# Designing a minibinder against small ribosomal subunit protein uS11

The target, small ribosomal subunit protein uS11: MISRLILHVLCTHNNTILSLTNYKGMILDWCSSGRSGFKCAKKSSTYAYQISTERICRKITSLGFKSIDVKIKGLGSGRDIVTRTILNMGISISSLSDITPTPHNGCRPKKKRRT

The starting binder, 80 residues long: GEEELEELYKEIADLAYKIVQKGKESKKEEFRKALAKIANKPELIVELLEYVDEEYDDQGVIESMYKYIFKVLFELNAEQ

Here is the predicted structure of the unmutated complex.
């Protein structure tokens, strides 16, 4: 029985990634601004964030929920767009938490770059 | 600790990359076992997604890795 939904929003500089879970942490759906078919700079556009959020909101409504908890991580620009879109879709936000951690040593000298 | 989690994220990401970009089918079970360690912990899944976004440069590669990560997560959920 699903008693509560949590929307996890990761806002990076290049993407906004949405993960919908229940209270046990089971993934129910996901969407990203890149998955919406936009490329390059358009993936971070207002429109891409709005479309991605609307897809998740339709899932929330299909499950019969009118309110959700939101947890946001990251410094990207999609935060306001995501929250506004949720409200426009008729879904209340029961709690809004910013879980962005205090940055640790951010130097990662090696990346695996593969094409 | 945090260093152990970062090593786990790196392992999961490396395996996902090899599977989706190099066709390393033999790595699928190893990936599944590694991902299962965090599958029911959404905050750690978010950190994994952030790791992938930060450590990989090609947006198409990143999206393919996300698709596979979530595919396996849905499979793990179904197995309970």
């Amino acid at each position: 029985m699903i008693s509560r939904l949590i929307l996890h929003v990761l806002c990076t500089h290049n993407n906004t990634i949405l993960s919908l879970t229940n209270y046990k942490g089971m993934i129910l759906d996901w969407c990203s601004s890149g998955r919406s078919g936009f490329k390059c700079a358009k993936k971070s556009s207002t429109y891409a964030y709005q479309i991605s959020t609307e897809r998740i909101c339709r899932k929330i409504t299909s499950l019969g929920f009118k309110s959700i908890d939101v947890k946001i991580k990251g410094l990207g620009s999609g935060r306001d767009i995501v929250t506004r879109t949720i409200l426009n879709m008729g879904i209340s936000i029961s709690s809004l938490s910013d879980i962005t951690p205090t940055p640790h040593n951010g130097c990662r000298p090696k990346k695996k770059r593969r094409t | 600790g945090e260093e152990e989690l970062e090593e786990l994220y790196k392992e999961i990401a490396d395996l996902a990359y090899k599977i989706v970009q190099k066709g390393k089918e033999s790595k699928k079970e190893e990936f599944r076992k590694a991902l299962a360690k965090i599958a029911n912990k959404p905050e750690l899944i978010v950190e994994l997604l952030e790791y992938v976004d930060e450590e990989y440069d090609d947006q198409g590669v990143i999206e393919s890795m996300y698709k596979y990560i979530f595919k396996v997560l849905f499979e793990l959920n179904a197995e309970q």

All structures and binding effects described here were predicted by computation, and none was measured in an experiment.

## Helix 4 and its neighbours

The first mutant combined A39K, E55N and N77Q, and it ranked better than the starting design. In the binder's helix 4, Asn77 had rested on target Met26 and hydrogen-bonded to the backbone of Ile27. The longer Gln77 kept both interactions and also packed against Ile27. Lys39 in a loop and Asn55 in helix 3 made little or no contact. Glutamine's extra reach may have helped, although no replacement was tested alone. This mutant became the parent.

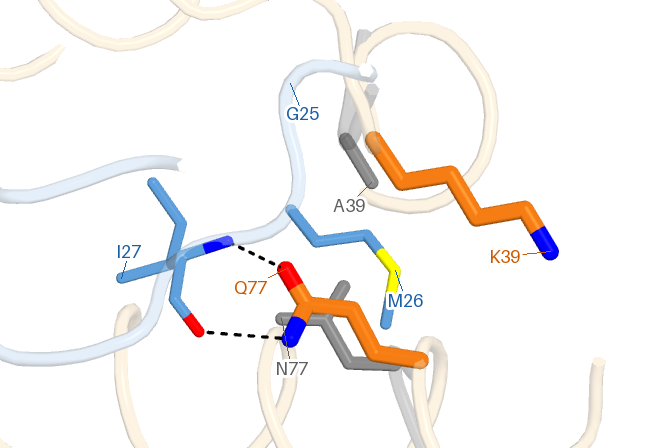
N77Q and A39K near target Gly25, Met26 and Ile27, with old side chains in gray, new ones in orange and target residues in blue. Dashes in these pictures mark polar contacts in a single prediction; the description keeps to bonds found in a majority of the models.

Adding E6L, E47D, E63Q and F74R was predicted to be advantageous. In helix 3, Asp47 formed a salt bridge with target Lys73, which Glu47 had only grazed. In helix 4, Gln63 kept the hydrogen bond to target Ser32 and added one to Asn15. Arg74 gave up phenylalanine's packing on target Leu28 and Trp30, but stayed against Ile27 and bonded to the Leu28 backbone. Leu6 had no stable partner. Any of the new polar contacts could have contributed, and all four replacements passed into the new parent.

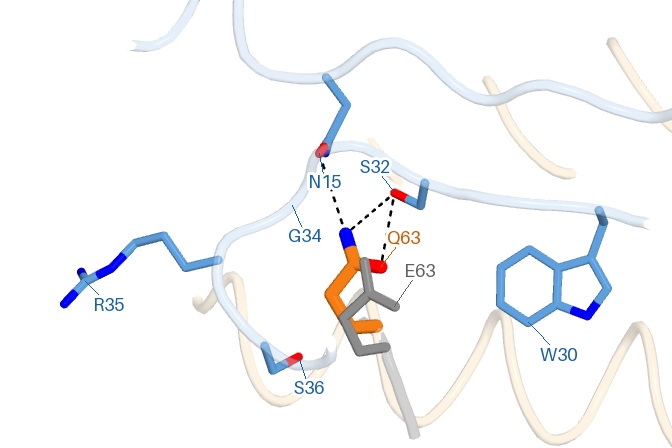
E63Q with target Asn15, Ser32, Gly34 and Arg35.

A mutant carrying Y17A, Y51S, E54P and R74L ranked far worse, and the parent was kept. Leu74 still lay against target Ile27, but its side chain could not hydrogen-bond to Leu28. The other three positions had offered little direct contact. Proline disrupts helical hydrogen bonding, so Pro54 may have distorted helix 3, while removing two tyrosines may have loosened the binder's own packing.

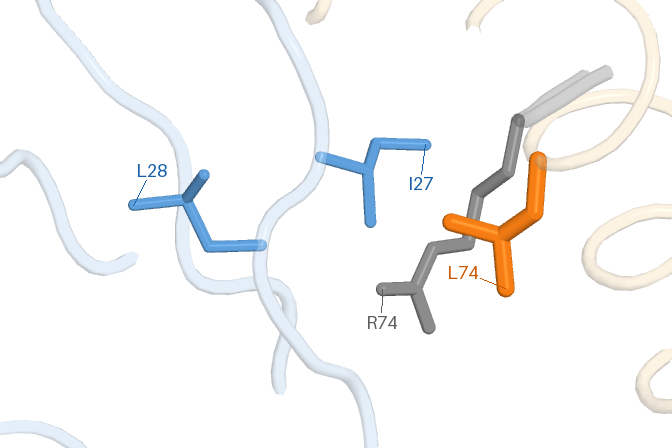
R74L beside target Ile27 and Leu28.

## Helix 3 and the margins of the interface

With D14N, K39R, L49F and Y56D, the design ranked worse and was set aside. Leu49 in helix 3 had brushed target Leu10, Ile17 and Ser19, whereas Phe49 brushed only Leu10. The other replacements made no new contacts, and binder Arg74 lost its bond to the target backbone. A rigid ring may have fitted poorly at position 49, but these small changes did not clearly explain the result.

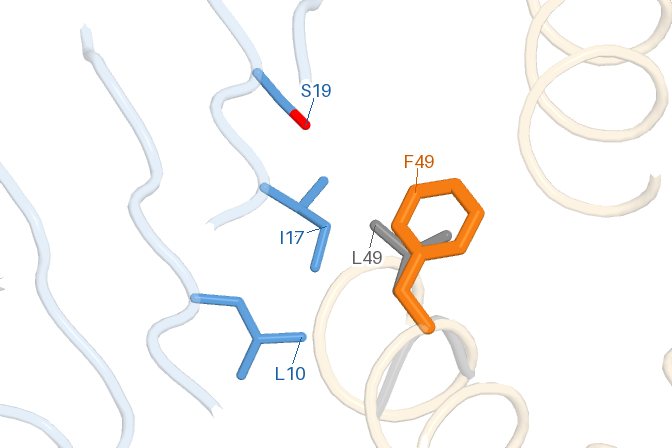
L49F among target Leu10, Ile17 and Ser19.

K10E, Y56F and G60E together left the ranking about the same, so the parent stayed. These positions, in helix 1, a loop and helix 4 respectively, had no lasting contact with the target before or after. That probably explained why even a charge reversal was tolerated.

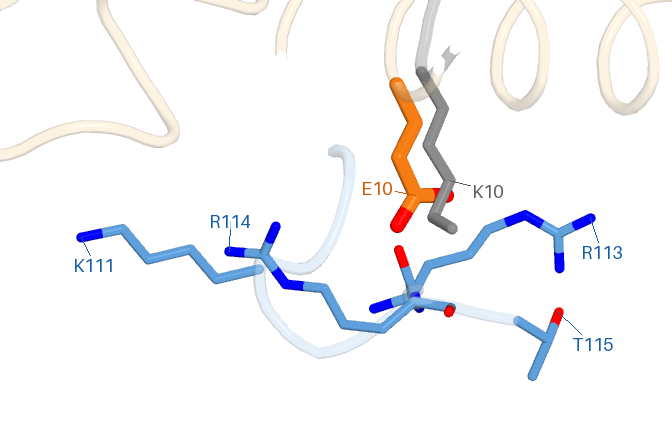
K10E with target Lys111, Arg113, Arg114 and Thr115.

The combination of V46F, D47W, Y51N and N55D, all in helix 3, was predicted to be severely damaging. Val46 had sat against target Leu10 and Lys73, but Phe46 lay on His8 and Ser19 instead. Trp47 could not form the salt bridge to target Lys73, and binder Glu43 lost its bridge to Lys71. Asn51 and Asp55 gained polar contacts with Arg108 in the target's tail, yet these apparently could not make up for disturbing the contacts with its strands. The parent was retained.

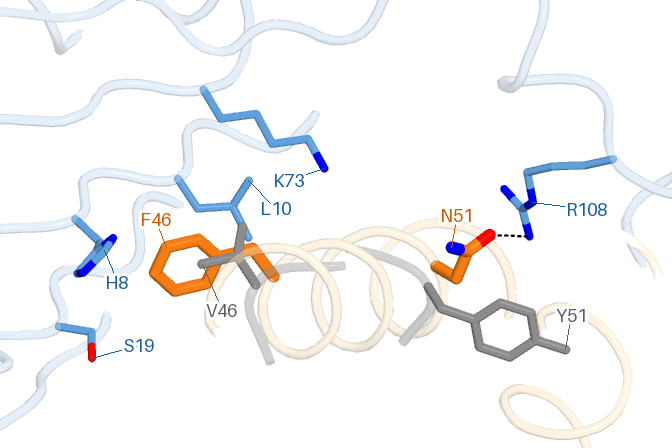
V46F and Y51N with target His8, Leu10, Ser19, Lys73 and Arg108.

## The face around target Ile27 and Trp30

The mutant with Y17F, Y66F, R74F and Q77N ranked worse than the parent and was dropped. Phe74 spread across the target from Ile27 to Trp30, and Phe66 preserved the tyrosine's packing on Ile17 and Trp30. However, Phe74 lacked the bond to Leu28, and the shorter Asn77 lost the parent's bonds to the Gly25 and Ile27 backbone. Phe17 made no stable contact. Broader nonpolar packing did not appear to offset the loss of polar groups and bonds.

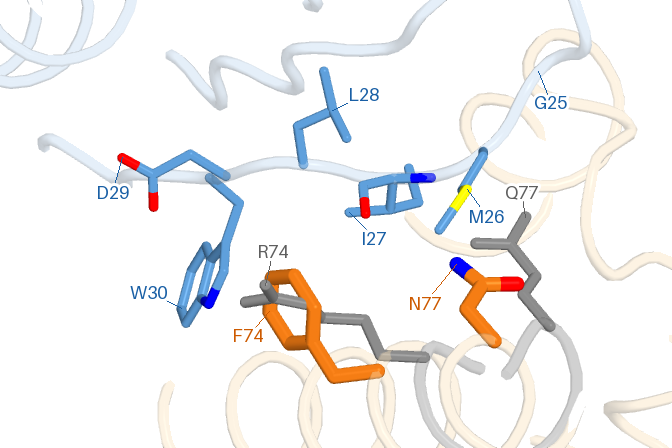
R74F and Q77N along the target stretch from Gly25 to Trp30.

E50H, Y66F, R74Y and Q77H were also predicted to be damaging as a set, leaving the parent in place. His50 in helix 3 remained on target Leu10 but lost the salt bridge to Lys73, as expected for a largely neutral side chain. His77 kept the backbone bond to target Ile27 but not to Gly25, and Tyr74 made none to Leu28. Phe66 packed as before. The lost charge pair and hydrogen bonds were plausible causes that could not be separated.

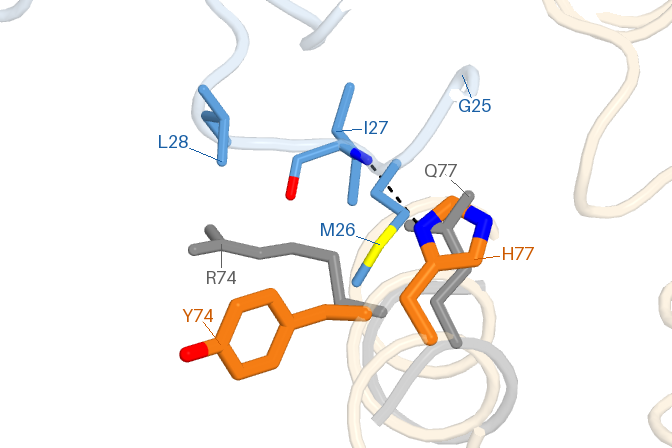
Q77H and R74Y beside target Gly25, Met26, Ile27 and Leu28.

## The strand contacts and target Asn15

Introducing V46Y, N55Y, Y66R and Q77L gave a mutant that ranked far worse and was discarded. It could not be placed reliably on the target, so its contacts were unknown. The replacements put a large ring where Val46 had fitted, a charge where Tyr66 had covered target Ile17 and Trp30, and a nonpolar side chain where Gln77 had bonded to the target backbone. Any of these could have upset the interface.

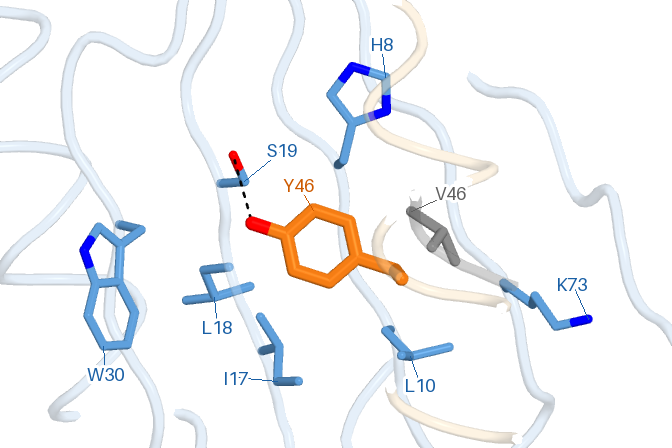
V46Y with nearby target residues, including His8, Leu10, Ile17 and Lys73.

D14E, V46T and Y51R were predicted to be tolerated, with no clear gain to displace the parent. Threonine has nearly the size and branching of valine, and Thr46 kept the packing on target Leu10 and Lys73. Glu14 and Arg51, like their predecessors, had no stable target partner. Compared with the aromatic replacements, this suggested that shape mattered more at position 46 than strict hydrophobicity.

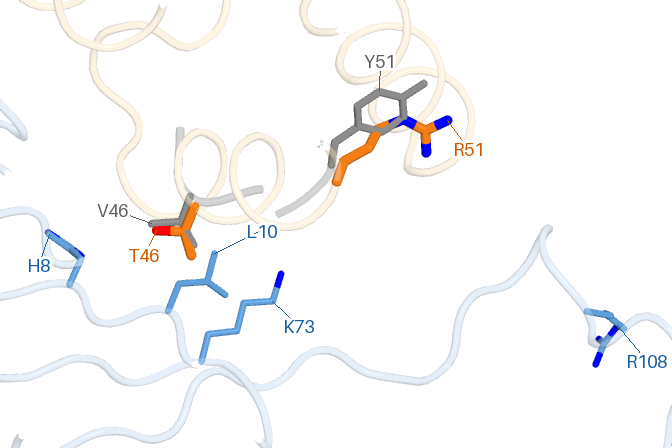
V46T and Y51R with target His8, Leu10, Lys73 and Arg108.

The next mutant, with D53N, Q63V and Y66F, ranked worse and was not kept. Asn53 in helix 3 retained the hydrogen bonds to target Thr12 and Asn15 and added one to Asn14, but lost its charge and its packing on Thr12. Val63 stayed against target Gly34 without bonding to Asn15 or Ser32, and valine is also a poor helix former. Phe66 again packed normally. It had now appeared in three lower-ranking mutants, so a role for the tyrosine hydroxyl remained possible.

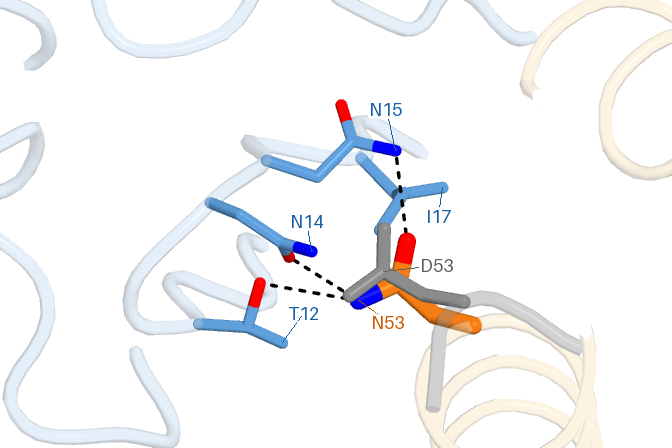
D53N beside target Thr12, Asn14, Asn15 and Ile17.

## The nonpolar centre

K39R, E54W, D58E and F70L together were predicted to be strongly damaging, and the parent stood. Phe70 in helix 4 had spanned target Ser19, Ile27 and Trp30, whereas the smaller Leu70 reached only Trp30. Glu58 gained a contact with target Thr115, Trp54 merely grazed His13, and Arg39 had no stable partner. The reduced coverage of the nonpolar patch was the most evident explanation.

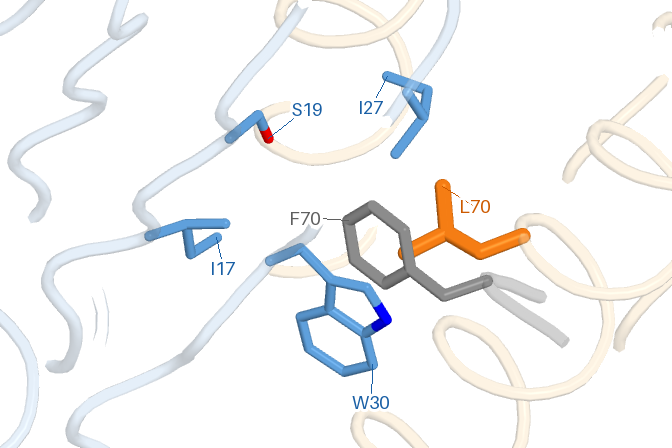
F70L with target Ile17, Ser19, Ile27 and Trp30.

A mutant bearing V46I, L49D and N55E ranked far worse and was rejected. The binder shifted on the target. Asp49 hydrogen-bonded to target Thr12, while Ile46 kept only a glancing contact with Leu10 and binder Ile45 moved onto His8, Leu10 and Ile17. The salt bridges from binder Glu43 and Asp47 disappeared, and Glu55 found no partner. A charge beside nonpolar target residues, perhaps together with the added bulk at position 46, may have displaced helix 3.

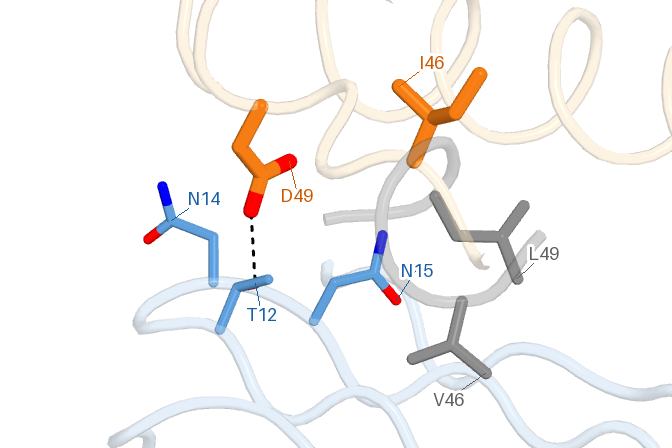
L49D and V46I with target Thr12, Asn14 and Asn15, the old binder being superimposed on the new pose.

Y17M, L49M and K67A had a roughly neutral effect on the ranking, and the parent was unchanged. Ala67 in helix 4 still touched target Trp30, suggesting that lysine's length and charge were dispensable. Met49 lightly touched target Leu10 and, unlike aspartate or phenylalanine, offered a flexible nonpolar chain. Met17 in helix 1 lost the tyrosine's faint contact with target Thr115 at no evident cost.

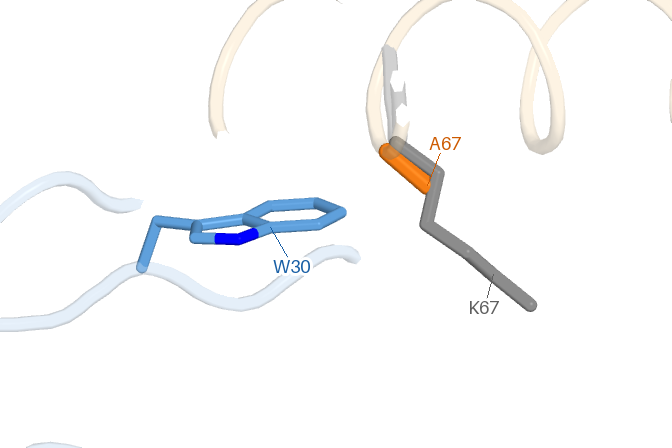
K67A against target Trp30.

## Along helix 4

Combining E2M, Q59W, V61S and Q77K was predicted to be highly damaging, so none was carried forward. No dependable bound arrangement emerged. In the parent, Gln59 had hydrogen-bonded to target Asn15 and Gln77 to the Gly25 and Ile27 backbone, while Glu2 and Val61 had no stable target contacts. Replacing the amides near both ends of helix 4 may have removed its polar anchors.

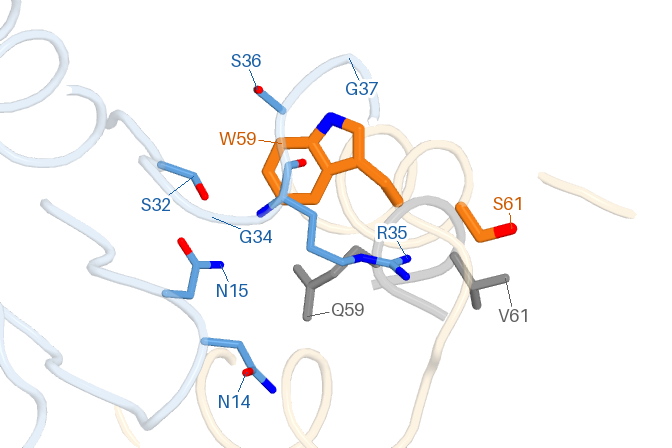
Q59W and V61S with target Asn14, Asn15, Ser32 and the stretch from Gly34 to Gly37.

The Y17L, D57T, I62V and Y66Q mutant ranked far below the parent, which was retained. Gln66 lost the aromatic packing on target Trp30 and only skimmed Ile17. The other three replacements lost faint contacts, and binder Gln63 and Arg74 no longer bonded to target Asn15 and Leu28. Like the earlier arginine mutant, this pointed to a need for a ring at position 66.

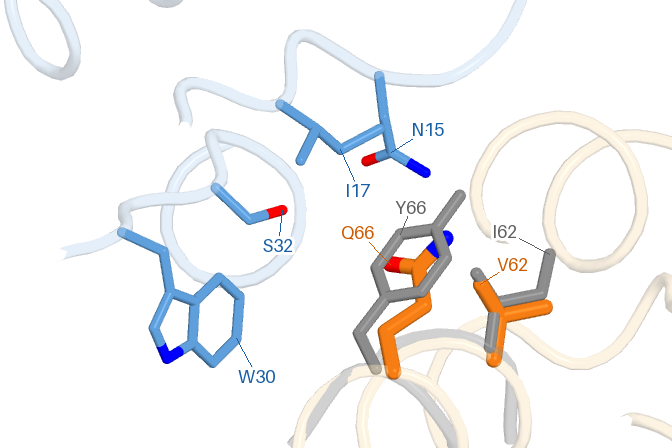
Y66Q and I62V with target Asn15, Ile17, Trp30 and Ser32.

With Y17F, D58E, Q77F and Q80E, the mutant again ranked far worse and was not adopted. Phe77 lay on target Gly25 and Met26, but its ring could not supply glutamine's hydrogen bonds. Phe17, Glu58 and Glu80 had no stable partners. Further along the helix, Gln63 lost its bond to target Asn15 and Lys67 left Trp30. The exposed target backbone seemed to need a polar partner at position 77.

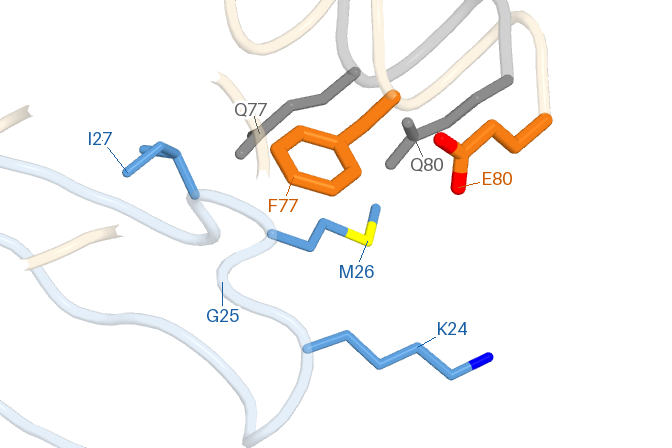
Q77F and Q80E beside target Lys24, Gly25, Met26 and Ile27.

L6E, Q63E and R74I were predicted to be tolerated, ranking about level with the parent without replacing it. Glu63 lost the bond to target Asn15 but kept Ser32 and engaged Arg35. Ile74 packed on target Ile27 without bonding to Leu28. Glu6 formed a salt bridge with target Lys111, and binder residues 54 to 56 gained contacts with the same tail, which might have masked a loss elsewhere.

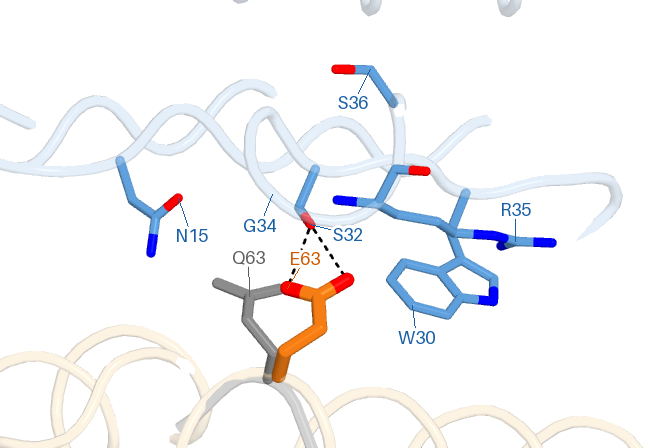
Q63E with target Asn15, Ser32, Gly34 and Arg35.

Pairing Q63E and R74I with V61E also made little difference to the ranking, and the parent was kept. Glu61 had no stable target contact, Glu63 bonded to target Ser32 and lay against Gly34 and Arg35, and Ile74 stayed on Ile27. The extra tail contacts were absent this time. The bonds from Gln63 to Asn15 and from Arg74 to Leu28 therefore seemed dispensable, and their loss was unlikely to explain the earlier declines by itself.

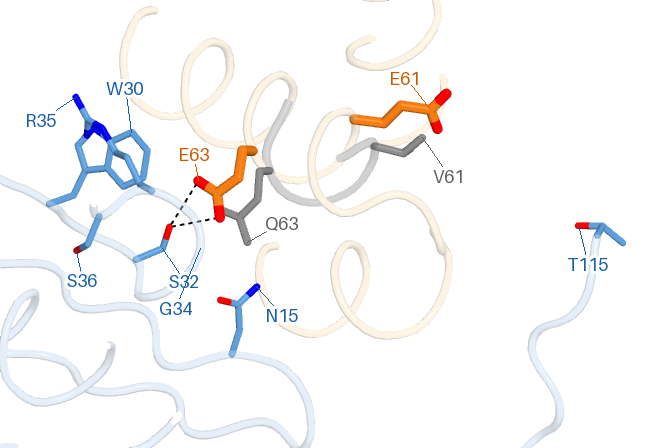
Q63E and V61E with target Asn15, Ser32, Gly34, Arg35 and Thr115.

## The resulting interface

The best design overall was the second mutant, carrying E6L, A39K, E47D, E55N, E63Q, F74R and N77Q. It ranked far better than the starting design, and its interface was predicted with confidence.

Its sequence: GEEELLELYKEIADLAYKIVQKGKESKKEEFRKALAKIKNKPELIVDLLEYVDENYDDQGVIQSMYKYIFKVLRELQAEQ

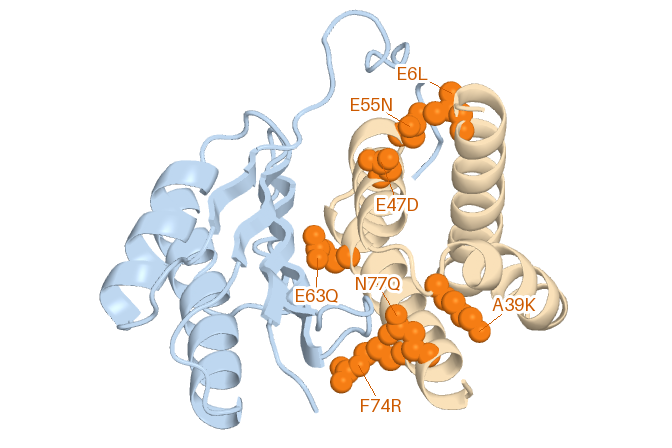
The final complex, with the target in pale blue, the binder in pale orange and side chains that differ from the start as orange spheres.

## What the target wants from a binder

Because replacements were made in groups, the preferences at single positions were inferences. On helix 3, the predictions favored acidic side chains at 43, 47 and 50, facing target Lys71 and Lys73. They favored a small branched residue, valine or threonine, at 46 against target Leu10, with leucine or methionine at 49. Pro42 packed on target His8 and Gly25, and Asp53 bonded to Thr12 and Asn15.

On helix 4, the predictions favored the rings of Tyr66 and Phe70 over target Ile17, Ile27 and Trp30, with Leu73 alongside on Ile27. Polar residues flanked this patch: Gln59 for target Asn15, glutamine or glutamate at 63 for Ser32, and Gln77 for the Gly25 and Ile27 backbone. Position 74 accepted arginine or isoleucine, and position 67 accepted alanine.

The predictions argued against extra bulk at 46, a charge at 49, proline within helix 3, loss of the rings at 66 and 70, and replacement of Gln77. New contacts with the target's basic tail never came with a better ranking once the salt bridges to Lys71 and Lys73 were disturbed, so the predictions favored preserving those bridges and the aromatic packing first.